The starting design is a nanobody of 126 residues, and it has no well-defined position on its target, a SAM-dependent methyltransferase from Streptomyces. All structures and binding effects described here are computed predictions, not laboratory measurements.

Target sequence: MNRAAYWDLYKPSSPHGAPPDPLPVGWTPYAGHGPGVELLAEPRTALELGSGEGREAAWLARSGVRVTGVDVSPVQVARARRWWAGVGGLDFVCEDVETYAARTERVGDVVYSIWGAAWFCDPASLFPLVRRRLAPGGRFVFSHGETAPELYGPEVLRPRADVPGVPRWSYPPQEWEALLKAAGFSAAQVEVVPGPEGGRGTVVGVGWTGP

Starting design: EVQLVESGGGLVQPGGSLRLSCAASGRTFFLPFWAWYRQAPGKGRELVAGIDINGDTNYADSVKGRFTISRDNAKNTLYLQMNSLRPEDTAVYYCVASYNPREELLRNPDSPTTYWGQGTLVTVSS

Predicted complex (target, then binder):
Amino acid sequence: MNRAAYWDLYKPSSPHGAPPDPLPVGWTPYAGHGPGVELLAEPRTALELGSGEGREAAWLARSGVRVTGVDVSPVQVARARRWWAGVGGLDFVCEDVETYAARTERVGDVVYSIWGAAWFCDPASLFPLVRRRLAPGGRFVFSHGETAPELYGPEVLRPRADVPGVPRWSYPPQEWEALLKAAGFSAAQVEVVPGPEGGRGTVVGVGWTGP
Amino acid sequence: EVQLVESGGGLVQPGGSLRLSCAASGRTFFLPFWAWYRQAPGKGRELVAGIDINGDTNYADSVKGRFTISRDNAKNTLYLQMNSLRPEDTAVYYCVASYNPREELLRNPDSPTTYWGQGTLVTVSS
């Protein structure tokens, strides 16, 4: 299954070609809602898995963090490189996130995924790779949509019959915590951040490496 | 922003007990590191006890066996149970919460991701 083909069809935030504003790191789809960049503490380096258009990576890089964004979509990476060419300390890699995490020798302070690779890759495969990319005292922070219990486990997300499907994994918070601990994180906390006014909740997870 | 408010300090006789509380409010999601620090007159701040996201605790040697740190996640409240109090325990006690590891807290006390309470005075005196 060609994951890049699915993500290449994703519509741009700015259909007129001009770059949008960088977007502060947030974990829910609701502006200003829930936790923000503080979940990353004060990293010197950051790796974003599924960086898409790069808006959050650009915002974080402008704040002085050295950021690498990884995305499988050539279309998205080309757009991100073009939009954020003037932002120092920021680079984008067009690669499957599991392949990148397995091959790179880089180790950093944080790895994060905002409605991105953390639920579009098998956590049993991805999470150990992420663990190896974190320095002592580092953390992995991810978010994605809350799902109904009948959808727990792996699935193939296919919005239309004429586009490629993409695998997706959903679990209750306690199972995400267990997956993090099984991958070698010394601590894990996963919770649902409720949406505003009964809106969809967001699963937010943190895995912490020990000293 | 996170706000921390300590309570429970006061005057107590040697051998007595106090329980300090620290109520956290604001954007408190996923704060992994919590601690009590203290500062005696004329001295620097020192760690008393810490607790991490797993509930793993650590204590200064001077308080081991006498003090117990605990946390109620549902109430966003940190506690310090202080037993067998000694005059040497007299200090201002500070609640601390941080997204930074505990060993980093004193290196950058003004970090925007580390939050300090205003302190509560504990006096152990006859």

Numbering runs sequentially along each chain and follows no antibody scheme. Residues belong to the binder unless marked as the target's, and CDR1, CDR2 and CDR3 are the binder's three variable loops. Each mutant adds one substitution to the best design so far and is compared with it.

## Mutant 1: I53Y

I53Y replaces a branched aliphatic side chain in CDR2 with a larger aromatic one. Without a settled pose, I53 has no contacts to describe. The binder with I53Y is predicted to underperform the starting design. Its placement is also uncertain, so no contact explains the loss, and isoleucine stays.

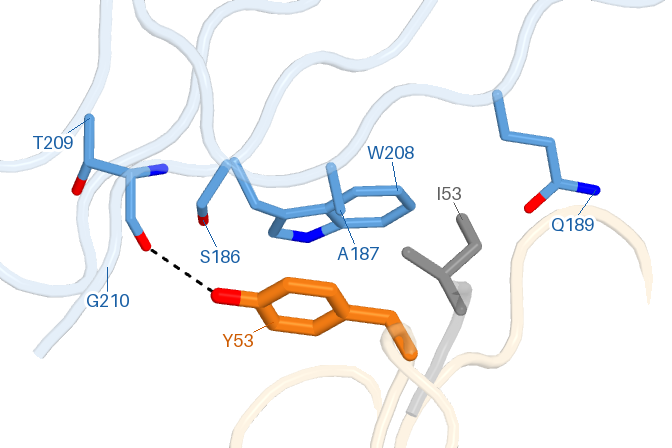
I53Y, with the old side chain in gray, the new one in orange and target residues, including S186, A187 and W208, in blue. Throughout, dashed lines are the polar contacts of just the one model drawn; only those that persist from model to model count as bonds in the text.

## Mutant 2: Y99F

Y99F removes the hydroxyl from a CDR3 tyrosine whose partners are undefined in the starting design. The predicted effect is to weaken binding, and Y99 is kept. The hydroxyl may be useful, since nothing else differs, but this mutant has no reliable pose to show how.

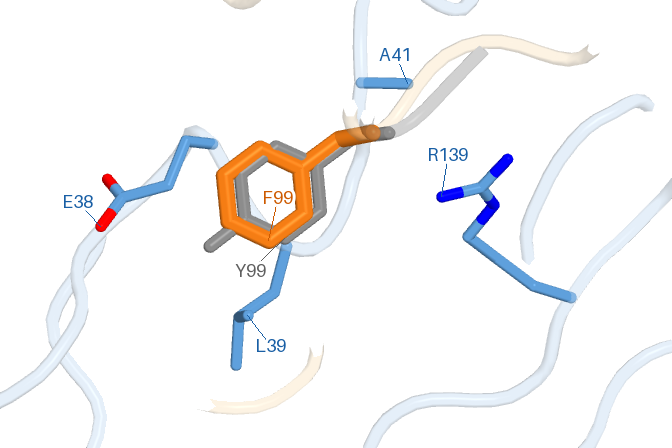
Y99F beside target E38, L39, A41 and R139.

## Mutant 3: N100L

N100L exchanges a polar amide in CDR3, again without assignable contacts, for a hydrophobic side chain of similar size. Predicted binding improves, and N100L is carried forward. The nanobody now takes a definite position, with L100 against target A41. Leucine probably suits the alanine's methyl group better than an amide, which is costly to remove from water.

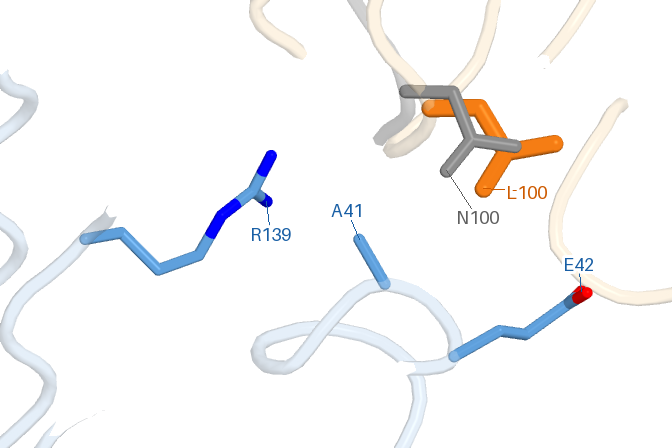
N100L with target A41, E42 and R139.

## Mutant 4: F30R

F30R puts a positive charge in CDR1, where the phenyl ring lies against target L39 and the target strand residues Q189, E191, V204 and V206. When F30R is modeled, the complex is strongly destabilized, so F30 stays. The mutant has no dependable pose. Although target E191 offers an opposite charge, arginine likely cannot replace a flat ring on the leucine and valines.

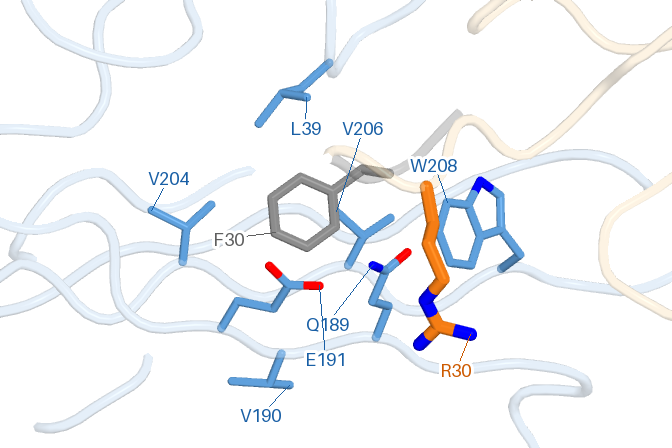
F30R laid onto the earlier design's pose, among target L39, Q189, E191, V204 and V206.

## Mutant 5: Y99G

Y99G removes a side chain that now rests on target E38, L39 and A41, at a position whose backbone hydrogen-bonds to target R139. Predicted binding is greatly diminished, and the substitution is dropped. The binder's position is again unresolved. Glycine gives up the packing and may also loosen the backbone that makes the hydrogen bond.

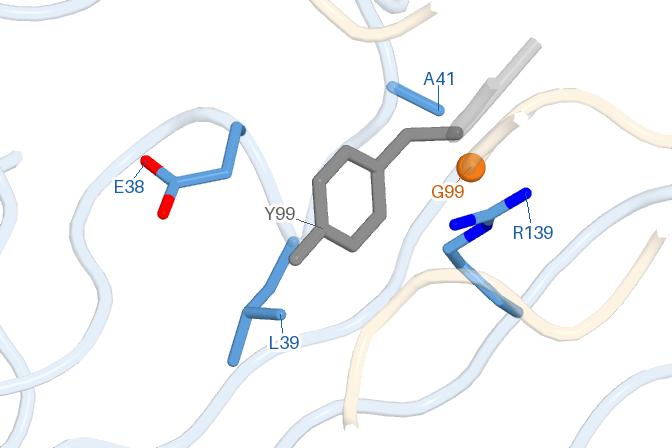
Y99G with target E38, L39, A41 and R139.

## Mutant 6: P32L

P32L changes the CDR1 proline that sits against target W208. This binder is predicted to fall far short of the best design so far, which keeps P32. No clear pose remains. Proline rings often stack well on tryptophan and also restrain the backbone, so the bulkier, more flexible leucine could upset both the fit and the loop.

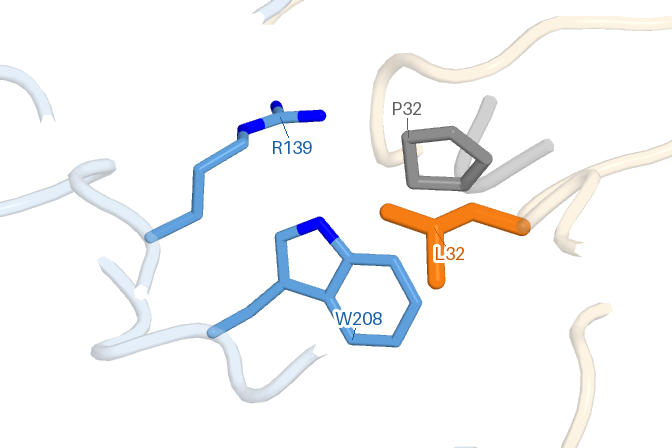
P32L near target R139 and W208.

## Mutant 7: T113Y

T113Y enlarges a CDR3 residue that touches target E38 and E42 and hydrogen-bonds to the latter through both side chain and backbone. The substitution strengthens predicted binding and is carried forward.

Y113 lacks those hydrogen bonds but lies across target E38, A41 and E42. Elsewhere, N108 gains a hydrogen bond to target E42, and N54 comes against target S186. The benefit may come from this wider adjustment as much as from the ring itself.

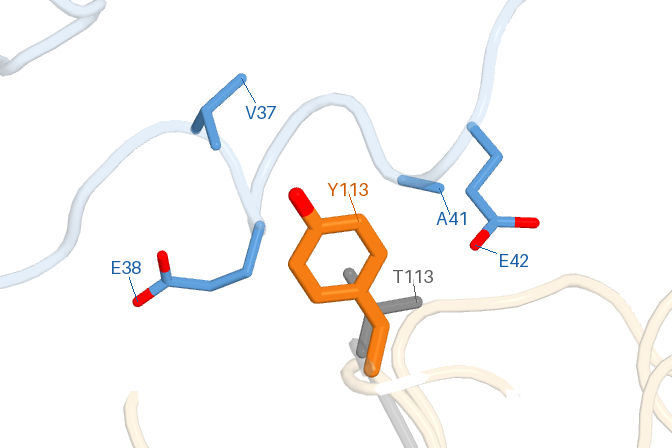
T113Y alongside target V37, E38, A41 and E42.

## Mutant 8: F29S

F29S trades a CDR1 ring that contacts target P35 for a small polar side chain. With this change, predicted binding improves greatly, and F29S joins the best design so far.

S29 hydrogen-bonds to target E191, R27 moves against target P35, and the F30 backbone gains a hydrogen bond to target Q189. In CDR2, N54 exchanges its packing and hydrogen bond with target S186 for a bond to that residue's backbone. A hydroxyl is a good partner for a carboxylate, and losing the bulky ring plausibly lets CDR1 settle against the target strand.

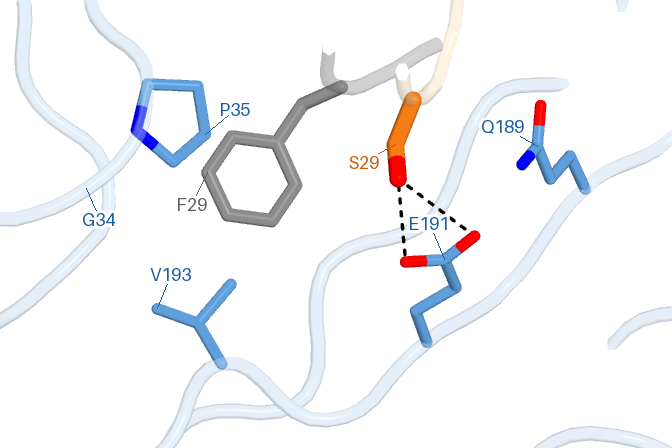
F29S with target G34, P35, Q189 and E191.

## Mutant 9: R27S

R27S shortens a CDR1 arginine that lies along target G34 and P35 and hydrogen-bonds to that glycine's backbone. The modeled complex is destabilized, so R27 is retained. S27 makes no lasting contact with the target, probably because serine is too short to reach this loop.

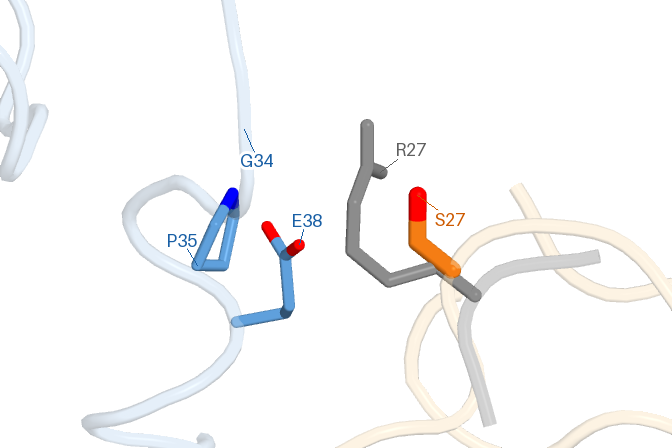
R27S near target G34, P35 and E38.

## Mutant 10: Y113S

Y113S replaces the ring that covers target E38, A41 and E42 with a small hydroxyl-bearing side chain. Predicted binding is roughly preserved, and with no clear gain Y113 stays.

S113 hydrogen-bonds to target E42 and P112 comes against the same glutamate, while L100 and N108 lose their contacts with it. The loop appears to have more than one way of engaging this residue, so the ring is dispensable in this background.

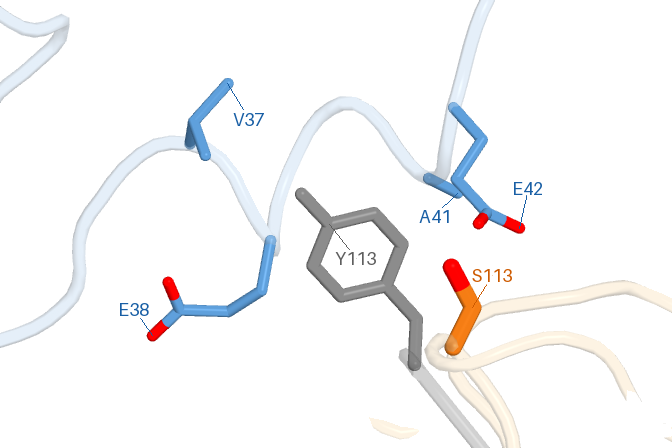
Y113S beside target V37, E38, A41 and E42.

## Mutant 11: Y99V

Y99V puts a short, branched side chain where tyrosine contacts target E38 and L39 and bonds through its backbone to target R139. The binder with Y99V is expected to underperform the best design so far and is set aside.

V99 keeps the backbone bond and the contact with target E38 but misses target L39, and L100 leaves target E42. Valine seems too small to span the surface that tyrosine covers.

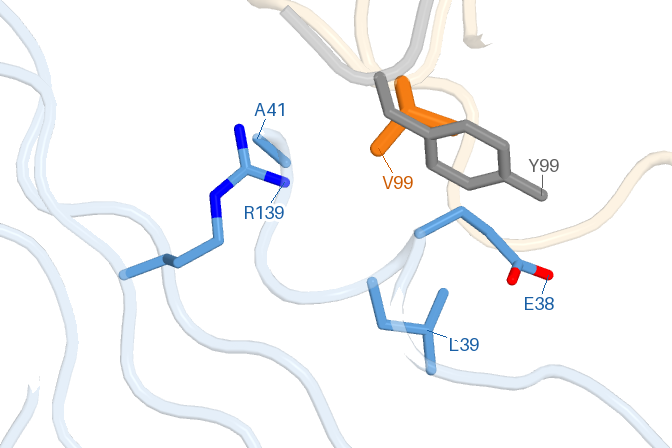
Y99V among target E38, L39, A41 and R139.

## Mutant 12: Y99M

Y99M places a long, flexible side chain at the same position, in place of the ring on target E38 and L39. Its computed effect is to weaken binding sharply, and tyrosine again stays.

Like valine, M99 keeps target E38 and the backbone bond to target R139 but misses target L39, and L100 again leaves target E42. Hydrophobic character alone appears insufficient. The contacts do not explain why methionine costs more than valine.

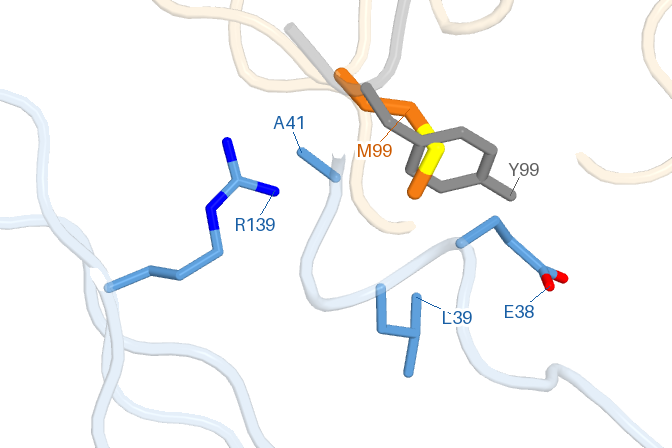
Y99M with target E38, L39, A41 and R139.

## Mutant 13: N54V

N54V removes the CDR2 amide that hydrogen-bonds to the backbone of target S186. Predicted binding is essentially unaffected, and N54 remains. V54 rests against target S186 and A187, so the new packing may offset the lost bond, or neither may contribute much.

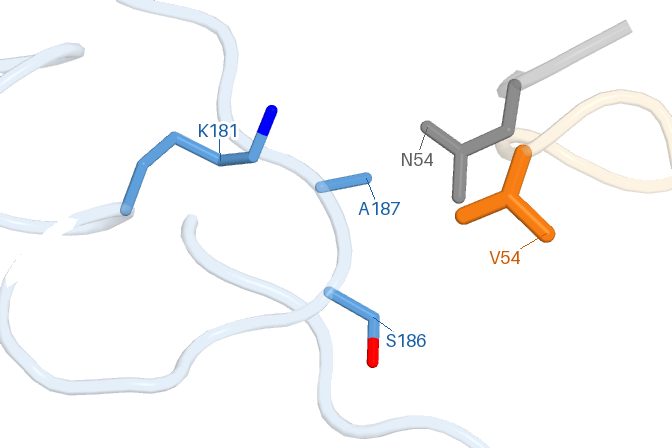
N54V near target K181, S186 and A187.

## Mutant 14: P101N

P101N replaces a CDR3 proline that only grazes target G137 and R139. When P101N is modeled, the complex is strongly stabilized, and the substitution is carried forward.

N101 hydrogen-bonds to the backbone of target G137, and E104 gains a salt bridge with target R139. Proline restricts backbone angles, so removing it may let the loop adopt a shape that brings these opposite charges together.

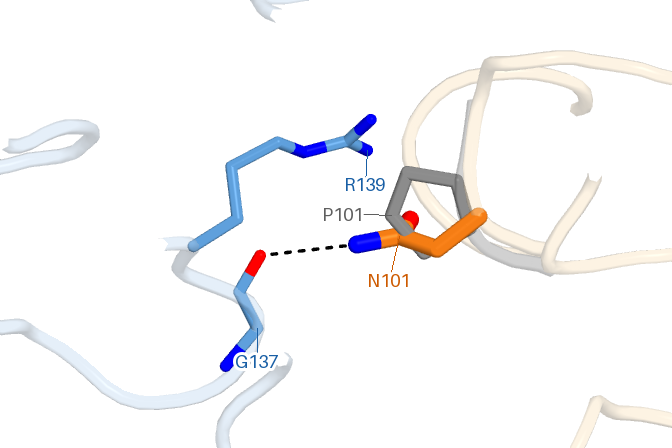
P101N beside target G137 and R139.

## Mutant 15: N54T

N54T introduces a small, branched alcohol where asparagine now only brushes target S186 and A187. Computed binding is preserved at about the same level, and N54 is kept. T54 sits against target S186. Together with valine, this suggests a tolerant position at the edge of the interface.

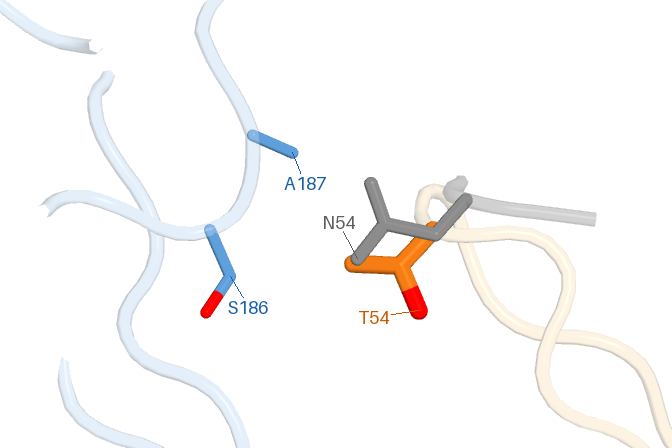
N54T with target S186 and A187.

## Mutant 16: N101T

N101T takes away the amide that bonds to the backbone of target G137. The binder with N101T is predicted to roughly match the best design so far, which retains N101.

T101 makes only glancing contact with target R139 and W208, and L100 loses its contact with target E42. Since the hydrogen bond can go at little cost, the advantage of P101N probably owes more to removing proline than to adding asparagine.

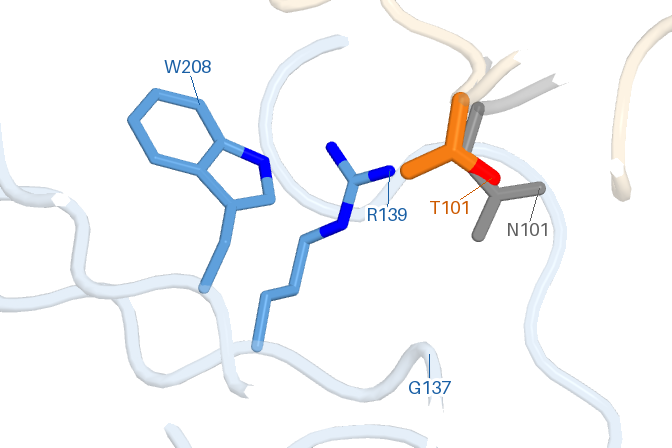
N101T near target G137, R139 and W208.

## Mutant 17: S111Y

S111Y puts a large ring in place of a CDR3 serine that hydrogen-bonds to target E42. The substitution weakens predicted binding and is not kept.

Y111 lies against target A41 and E42 and bonds to the alanine's backbone. However, Y113 loses contact with both residues, and N101 loses its bond to target G137. The new ring likely competes for a surface that is already occupied and shifts the loop.

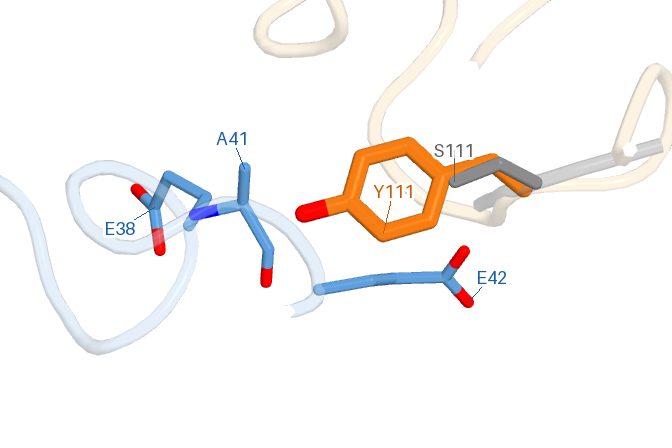
S111Y alongside target E38, A41 and E42.

## The final design

The best design overall is mutant 14, which carries F29S, N100L, P101N and T113Y. It has a well-defined modeled interface and is predicted to bind far better than the starting design.

Final design: EVQLVESGGGLVQPGGSLRLSCAASGRTSFLPFWAWYRQAPGKGRELVAGIDINGDTNYADSVKGRFTISRDNAKNTLYLQMNSLRPEDTAVYYCVASYLNREELLRNPDSPYTYWGQGTLVTVSS

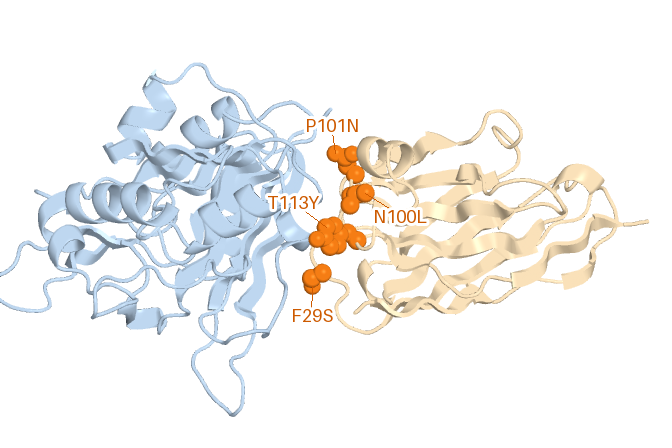
The whole final complex, with the target in pale blue, the binder in pale orange and side chains that differ from the start as orange spheres.

## What this target wants from a binder

The predictions favor an interface built around two aromatic side chains and a proline. F30 covers the patch formed by target L39, V204 and V206, and P32 meets target W208. Y99 spans the target's helical residues E38 and L39 while its backbone bonds to target R139, and tyrosine is preferred there to every alternative tried, even phenylalanine.

Around this core, the predictions favor a small hydrogen-bond donor at position 29 for target E191, the long reach of arginine at 27 for target G34 and P35, and leucine at 100 for target A41. Isoleucine at 53 rests on target A187 and W208, although it was compared only with tyrosine, before the pose was defined. Asparagine and threonine serve about equally at 101, and in the final design nearby E104 pairs with target R139. Target E42 takes hydrogen bonds from N108 and S111. There is some freedom at position 54, which accepts asparagine, valine or threonine, and at 113, which accepts tyrosine or serine.

The predictions disfavor arginine at 30, leucine at 32, loss of tyrosine at 99, serine at 27 and proline at 101. They also disfavor the bulky rings compared at 29, 53 and 111. As position 111 suggests, a larger side chain can add contacts of its own while costing its neighbors theirs.